# Changing a nanobody against a Sulfurovum HPt domain protein

The target is an HPt domain-containing protein from an unclassified Sulfurovum, possibly just one domain of it: MQKLIDETEAKAYVFLKEFGFEEDEIVPIVAKGKRDLETTLKNLEQMLSRPEAYSHDQADSILHALKGLLAQMGNKEKAEETEALREHPDRQKMLAWLERSRL

The binder is a nanobody, numbered sequentially along its chain, and starts as: QVQLQESGGGLVQAGGSLRLSCAASAALDRFVLMGWYRQAPGKERAAAAAAFRNSGNFAADSVKGRFTISRDNAKNTVYLQMNSLKPEDTAVYYCAAVRESDIDYAYWGQGTQVTVSS

In silico complex, binder last:
């Protein structure tokens, strides 16, 4: 989780600067996006924590929100990875993806 | 291909209000960022207000409390409500949008002139 959050934070600064935001405006925008990303990743982790709690529909909804947050913060590559997880949903693949994002 | 069409600009007295509209040729949920930018004479284009699909709305400090961005998904339209207008708000206002599927590219409208007289 922290690796993905730090990476996305860095990309968001570059992305928003390119779209004409002033640096003092970028700080609060990124802070909010970072909180939303943290919450969404936590929700995904909780959904995946036990096989009996897993719901395809809920996981799909969380991944859709995650894709939007990653895209709006300029992390195109990770946004595409979340879309790929939605195309062939599998709890263990989602867990593996989440573990790679931790480091 | 996406087209953005601004309307609602014009001449207004200081202290007055205007509402700008930006009609999009695609559903608004395809955009992760929609915003209003302005370019005053002799200046670079700068963000005035923006709506992030998944994180809410932002306004530049110079317009905070006076300008409000909103959207009507049924009409594929984004609005900029501009209140307490000042002469320094005089600019060409552009609607811009970024698709989720191609964040390296922004779509821009042609712009609408807002002129605020003393």
């Amino acid at each position: 989780m922290q690796k993905l959050i730090d990476e996305t934070e860095a990309k968001a600064y570059v992305f928003l600067k390119e779209f004409g935001f002033e640096e003092d405006e970028i700080v609060p925008i990124v802070a909010k996006g970072k909180r939303d990303l943290e919450t969404t990743l936590k929700n995904l982790e909780q959904m995946l924590s036990r096989p009996e709690a897993y719901s395809h529909d809920q996981a799909d909804s969380i991944l859709h929100a995650l894709k939007g947050l990653l895209a709006q913060m300029g992390n195109k590559e990770k946004a595409e990875e979340t879309e790929a997880l939605r195309e062939h949903p599998d709890r263990q693949k989602m867990l593996a993806w989440l573990e790679r994002s931790r480091l | 291909q996406v087209q953005l069409q601004e309307s609602g600009g014009g001449l207004v007295q200081a202290g007055g209000s205007l509402r700008l509209s930006c009609a999009a040729s695609a559903a608004l949920d395809r955009f992760v960022l929609m915003g209003w930018y302005r370019q005053a004479p002799g200046k670079e284009r700068a963000a005035a207000a923006a709506a992030f699909r998944n994180s809410g709305n932002f306004a530049a400090d110079s317009v905070k409390g006076r300008f409000t961005i909103s959207r009507d998904n049924a009409k594929n339209t984004v609005y900029l409500q501009m209140n307490s207008l000042k002469p320094e708000d005089t600019a060409v206002y552009y609607c811009a949008a970024v698709r989720e599927s191609d964040i390296d590219y922004a779509y821009w409208g042609q712009g609408t002139q807002v002129t605020v007289s003393s």

The site is mostly helical. On one side the target offers hydrophobic F15, L16, F19 and I29, with G20 and F21 in a loop and acidic E18 and E25 nearby. On the other lies the helical stretch from K67 to Q72, followed by G74 and K76. The nanobody meets this surface with all three CDRs and part of its framework.

Nothing here is measured; every structure and effect is a prediction.

## L33->K

In CDR1, the binder's L33 only grazes target F15. Making it lysine is predicted to be deleterious. K33 lies against target F19, while binder F52 loses target F21 and binder A106 loses F19. A charged side chain probably sits poorly among these rings, and the starting design is kept.

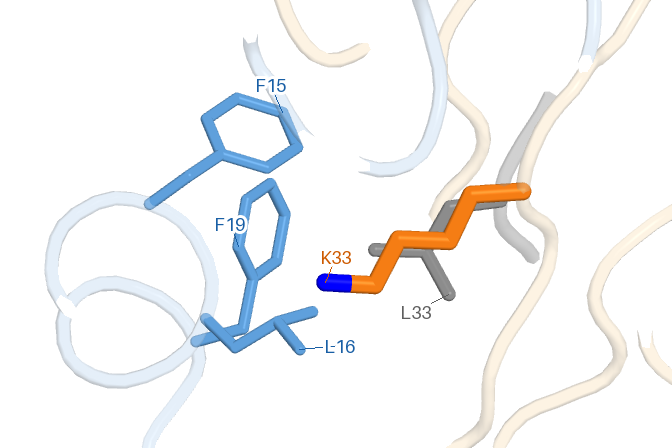
L33->K beside target F15, L16 and F19, with the old side chain gray, the new one orange and target residues blue. Dashes in these pictures mark polar contacts in a single prediction; the description keeps to bonds found in a majority of the models.

## N54->Y/F58->W/R99->E

In CDR2, N54 touches target G68 and L69 and makes a backbone hydrogen bond to Q72, while F58 rests on target I29. R99 in CDR3 has no steady contact. The combination is expected to help and becomes the best design so far.

Y54 keeps the asparagine's contacts and also leans on Q72, W58 reaches target F21 and E25 as well as I29, and E99 stays out of contact. The larger rings plausibly cover more surface, though no single change can take the credit.

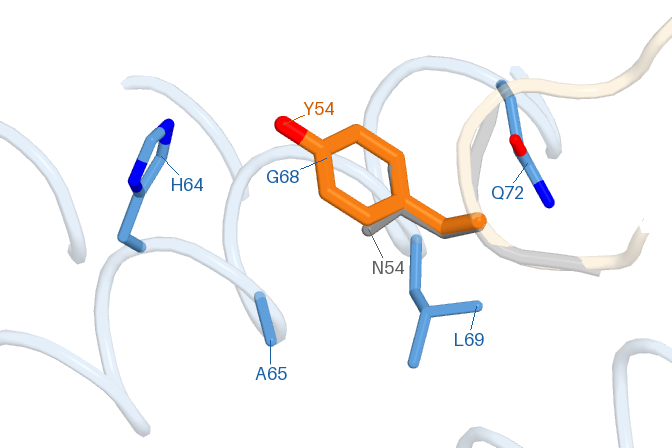
N54->Y with target H64, A65, G68, L69 and Q72.

## V98->N

V98 in CDR3 sits against target F19. The calculation favors asparagine here, and it is carried forward. N98 still touches F19, and the differences lie elsewhere: binder L33 settles on target F15, and binder A47 and D61 gain backbone hydrogen bonds with target G20 and E25. A small reseating of the nanobody may outweigh the loss of Y37's hydrogen bond to target F19 and E100's salt bridge to target K67.

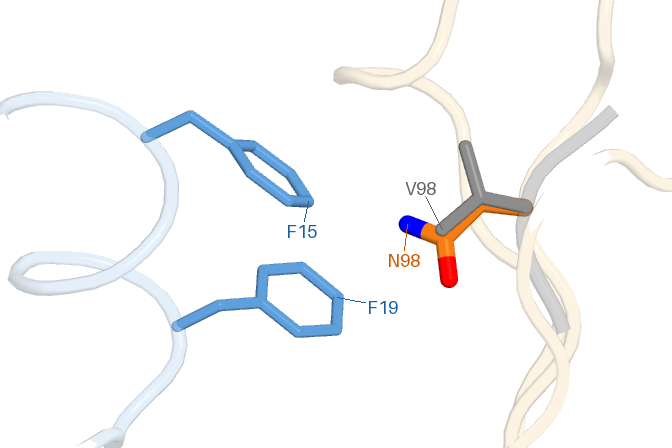
V98->N next to target F15 and F19.

## M34->V

M34 in CDR1 makes no lasting contact with the target. Valine is predicted to be neutral. It makes none either, which probably explains the indifference, and methionine stays.

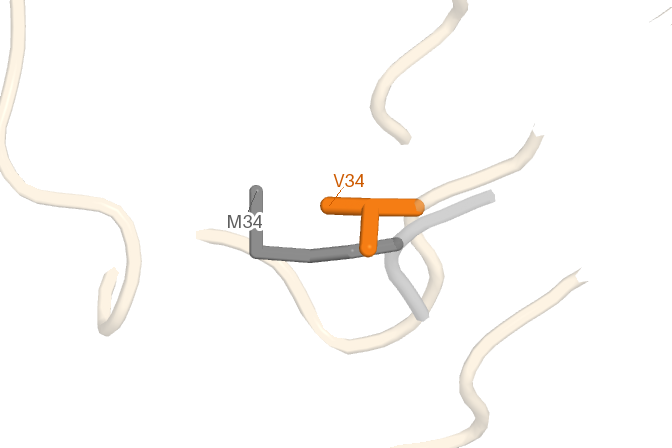
M34->V, with no target residue close enough to be drawn.

## E100->Y

E100 in CDR3 brushes target K67, G68 and A71. A tyrosine in its place is expected to hurt. Y100 lies against K67, but binder Y54 shifts toward target H64 and A65, both Y54 and I103 lose side-chain contact with target Q72, and binder D102 leaves target K76. The ring seems to disturb its neighbors, and it removes a charge that complements K67.

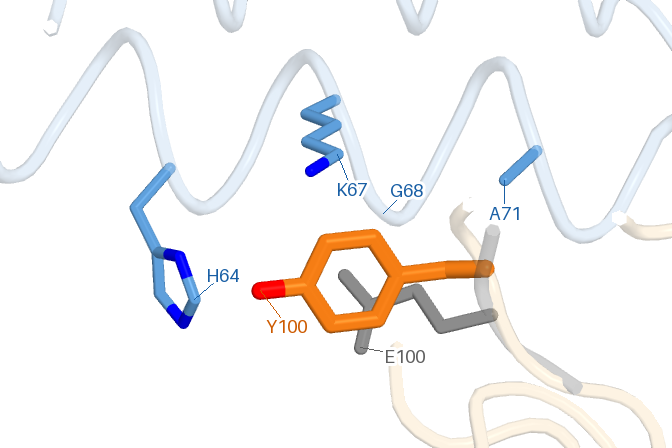
E100->Y among target H64, K67, G68 and A71.

## N98->A

The binder's N98, which touches target F19, is trimmed to alanine. This is strongly disfavored by the calculation. A98 still reaches F19, but binder Y37 regains its earlier hydrogen bond to that residue and binder D61 lets go of target E25. Asparagine may hold an arrangement that neither valine nor alanine supports, although the contacts hardly explain so large an effect.

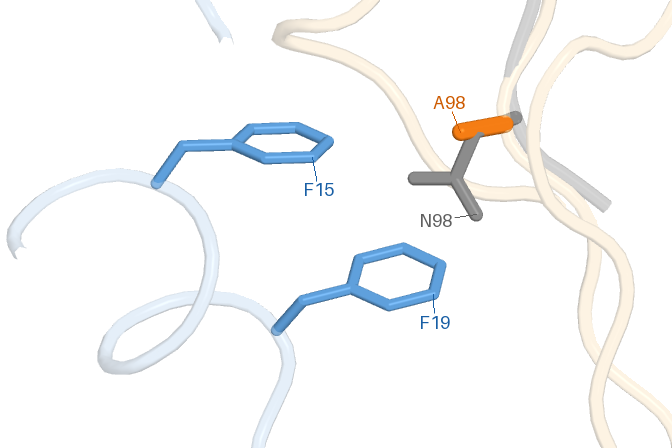
N98->A beside target F15 and F19.

## Y54->D

The binder's Y54 covers target G68, L69 and Q72, with a backbone hydrogen bond to Q72. Aspartate is predicted to be deleterious. D54 keeps that bond but otherwise touches only G68, and binder R53 loses its own backbone bond to Q72. Glycine leaves a flat patch on a helix, which a ring probably covers better than a short, charged group.

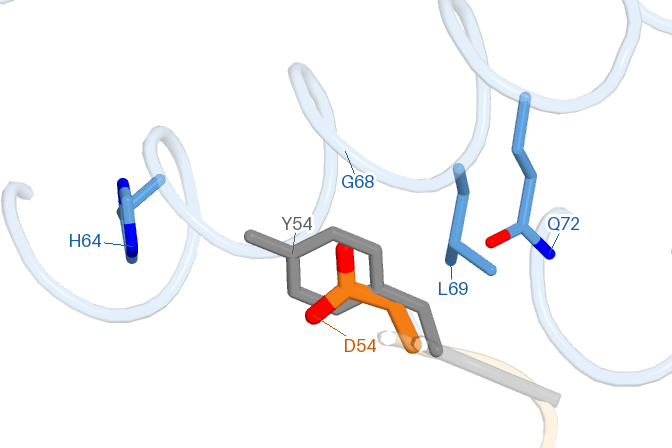
Y54->D with target H64, G68, L69 and Q72.

## R53->L/W58->F/N98->R

Binder R53 bonds to target Q72 through its backbone, W58 spans target F21, E25 and I29, and N98 touches target F19. Replacing all three is expected to hurt badly.

L53 keeps the backbone bond and R98 still meets F19, but F58 reaches only I29 and K32. Binder F52 also loses F21, and binder A47 its bond with target G20. A looser hold on the G20–F21 loop is a likely cause, though the blame cannot be divided.

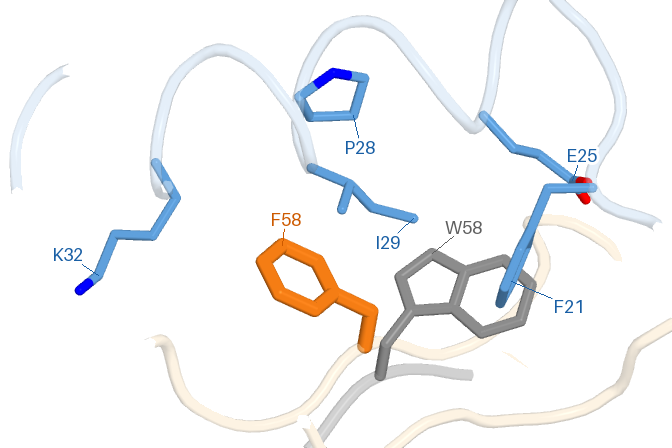
W58->F with target F21, E25, P28, I29 and K32.

## D102->L

D102 in CDR3 lies against target K76 and forms a salt bridge with it. The calculation disfavors leucine. L102 finds no steady partner, binder I103 slides from target Q72 toward A71 and K76, and binder R53 loses its bond to Q72. The simplest reading is that the acid helps position CDR3 beside the lysine.

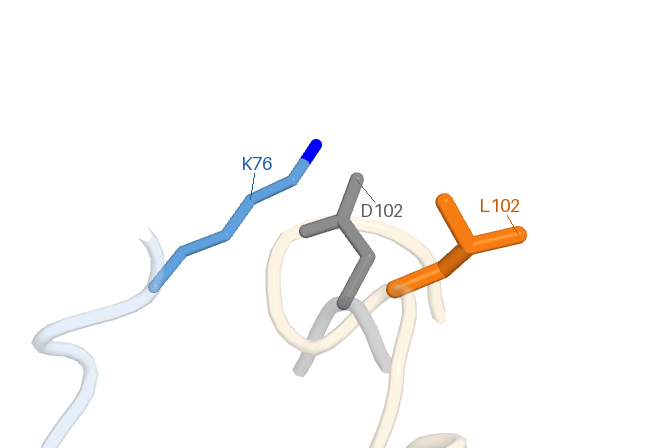
D102->L near target K76.

## R53->K

R53 in CDR2 engages the target only by its backbone hydrogen bond to Q72. Lysine is predicted to be beneficial and joins the best design so far. K53 keeps both the bond and the positive charge, so the contacts do not explain the gain.

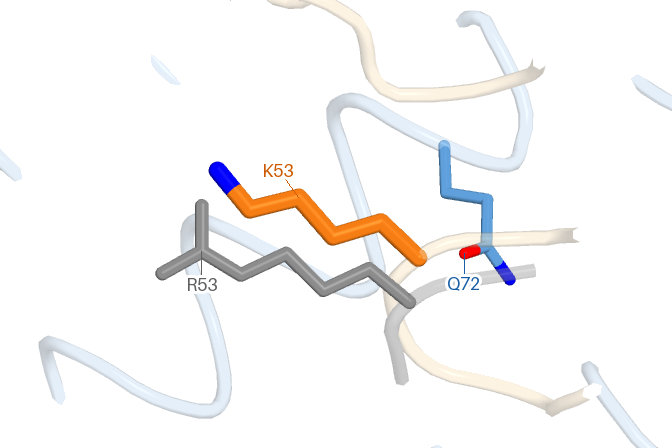
R53->K beside target Q72.

## I103->S

I103 in CDR3 bridges target F15 and Q72. Shrinking it to serine is expected to hurt. S103 touches target A71 and hydrogen-bonds to its backbone, but gives up both of the isoleucine's partners. The new polar bond apparently does not repay the lost hydrophobic bulk.

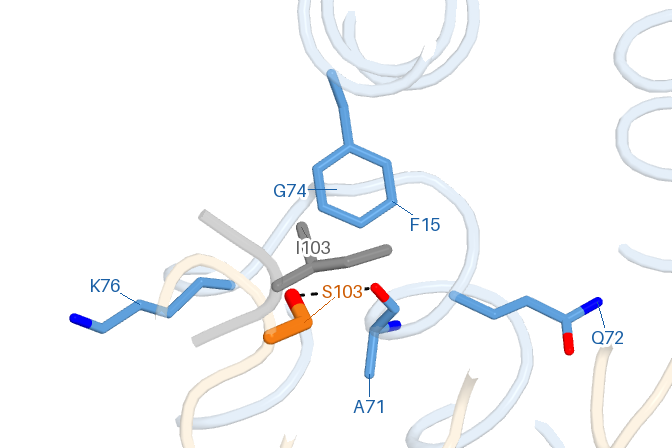
I103->S among target F15, A71, Q72, G74 and K76.

## Y54->L

In the best design so far, Y54 rests on target G68 and Q72 and bonds to Q72 through its backbone. Leucine is predicted to be strongly deleterious. L54 retains that bond and touches G68 and L69, but no longer leans on Q72, and binder K53 loses its backbone bond there. Aspartate gives up the same Q72 contacts, suggesting that the ring's shape matters more than hydrophobicity alone.

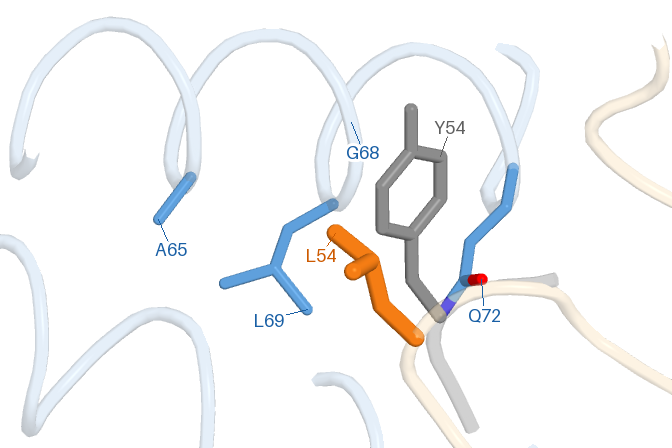
Y54->L with target A65, G68, L69 and Q72.

## L33->Y

The binder's L33 now sits against target F15. Tyrosine is heavily disfavored, and the calculation cannot place the nanobody reliably, so there are no new contacts to interpret. The ring may be too bulky beside the target's phenylalanines. Given the lysine result too, a compact nonpolar residue seems to suit this spot.

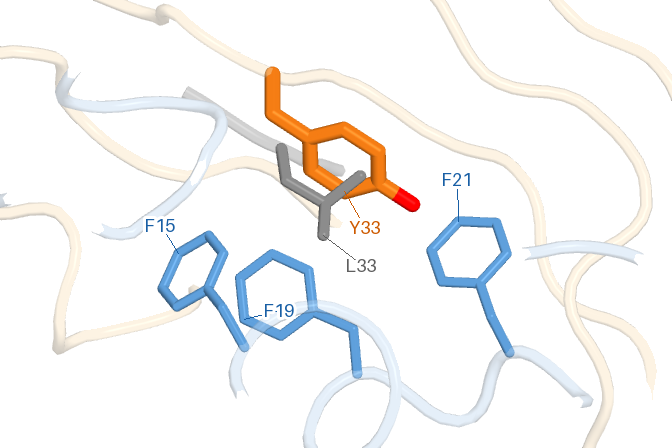
L33->Y near target F15, F19 and F21.

## V32->T/F52->M/S55->H

Binder V32 touches target Q72, S55 hydrogen-bonds to it, and F52 nestles among target L16, F21, I29 and Q72. Together these changes are expected to hurt greatly. The modelled complex becomes too uncertain to read. Losing the central ring could be responsible, as could crowding around Q72.

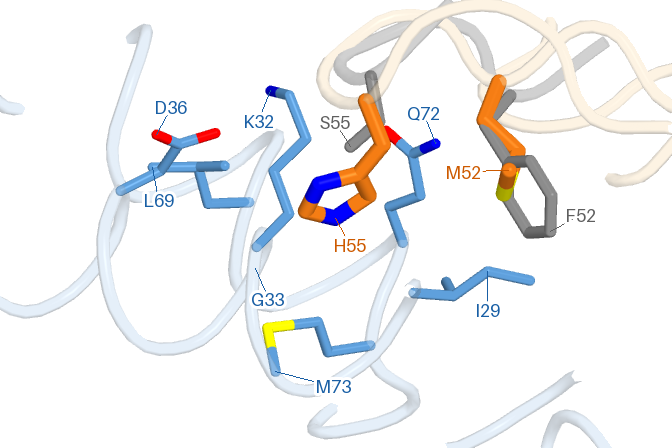
S55->H and F52->M with target I29, K32, D36, L69 and Q72.

## F52->G/S101->P/D102->H

Here binder F52, between target L16, F21, I29 and Q72, changes along with S101, which skims target K76, and D102, which lies against it. The calculation strongly disfavors the set and yields no trustworthy placement. Glycine would leave the hydrophobic patch uncovered, proline could bend CDR3, and histidine removes the acid near K76. Any of these might contribute.

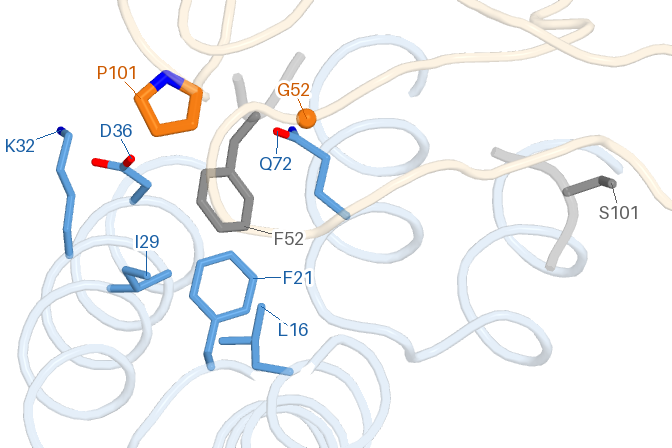
F52->G and S101->P with target L16, F21, I29, K32, D36 and Q72.

## F52->V/N98->F/D102->G

Binder F52 again starts from its seat on target L16, F21, I29 and Q72, while N98 now touches target F15 and D102 touches target K76. This design is predicted to be severely deleterious, with no dependable binding geometry. Valine is probably too short to stand in for the ring, but changes at 98 and 102 are also disfavored on their own, so F52 need not be the whole explanation.

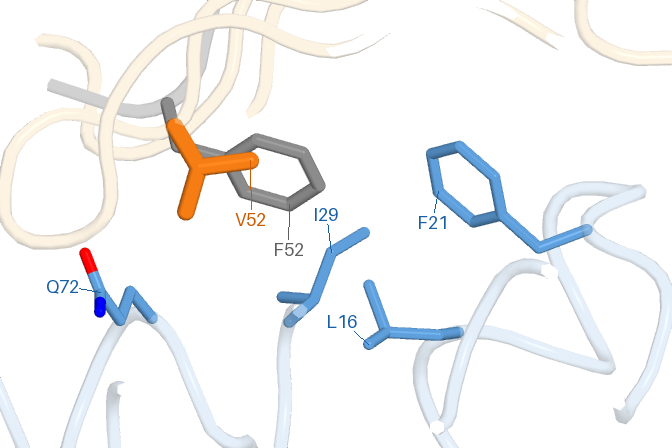
F52->V among target L16, F21, I29 and Q72.

## V32->T/I103->L/D104->F

Binder V32 contacts target Q72, I103 contacts target F15 and Q72, and D104 sits close to the like charge of target E18. The three changes are expected to hurt considerably.

T32 stays on Q72, L103 keeps F15 but trades Q72 for A71, G74 and K76, and F104 has no stable contact. Binder L33 loses F15, and binder D61 its bond to target E25. Any relief of charge repulsion seems outweighed by this rearrangement, which cannot be traced to one change.

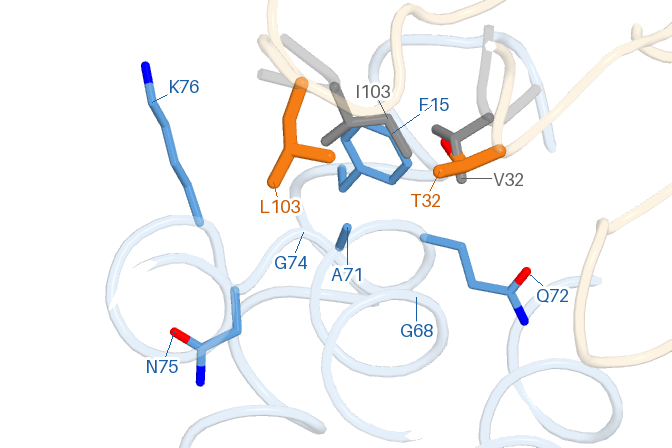
I103->L and V32->T with target F15, G68, A71, Q72, G74 and K76.

## The best design and what the target wants

The best design overall carries R53->K/N54->Y/F58->W/V98->N/R99->E: QVQLQESGGGLVQAGGSLRLSCAASAALDRFVLMGWYRQAPGKERAAAAAAFKYSGNWAADSVKGRFTISRDNAKNTVYLQMNSLKPEDTAVYYCAANEESDIDYAYWGQGTQVTVSS

It is strongly favored over the start, and its interface is predicted with confidence.

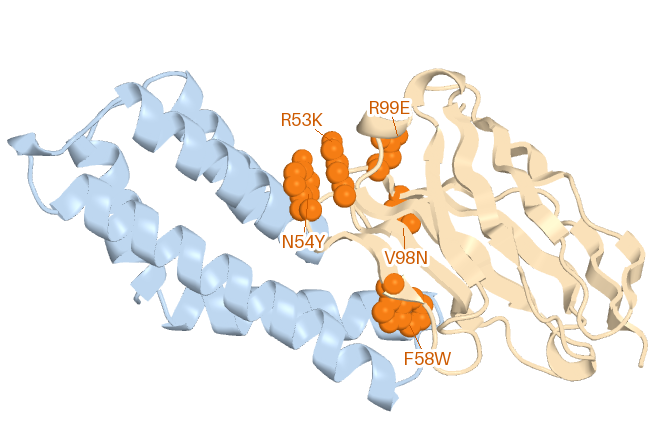
The whole final complex, with the target pale blue, the binder pale orange and the side chains that differ from the start as orange spheres.

The predictions favor aromatic cover from CDR2: F52 on target L16, F21 and I29, W58 across F21, E25 and I29, and Y54 over G68 and Q72. Support is most direct for Y54, since 52 and 58 change only in combinations. Target Q72 is the polar hub, bonded by binder S55 and the backbones of K53 and Y54. Lysine is preferred to arginine at 53 for reasons that remain unclear.

Around target F15, the calculations prefer the aliphatic L33 and I103, with asparagine rather than valine or alanine at 98. Acids at 100 and 102 suit target K67 and K76. Binder Y37, A47, A50, A106 and W108 complete the modelled hold on target F19, G20 and F21, though none of them is varied.

The predictions argue against lysine or tyrosine at 33, giving up the ring at 54, shrinking I103 to serine, and replacing the acids at 100 and 102 with bulky uncharged residues. They also discourage trusting a single new contact, because several disfavored designs gain one while loosening the hold on target F21 or Q72.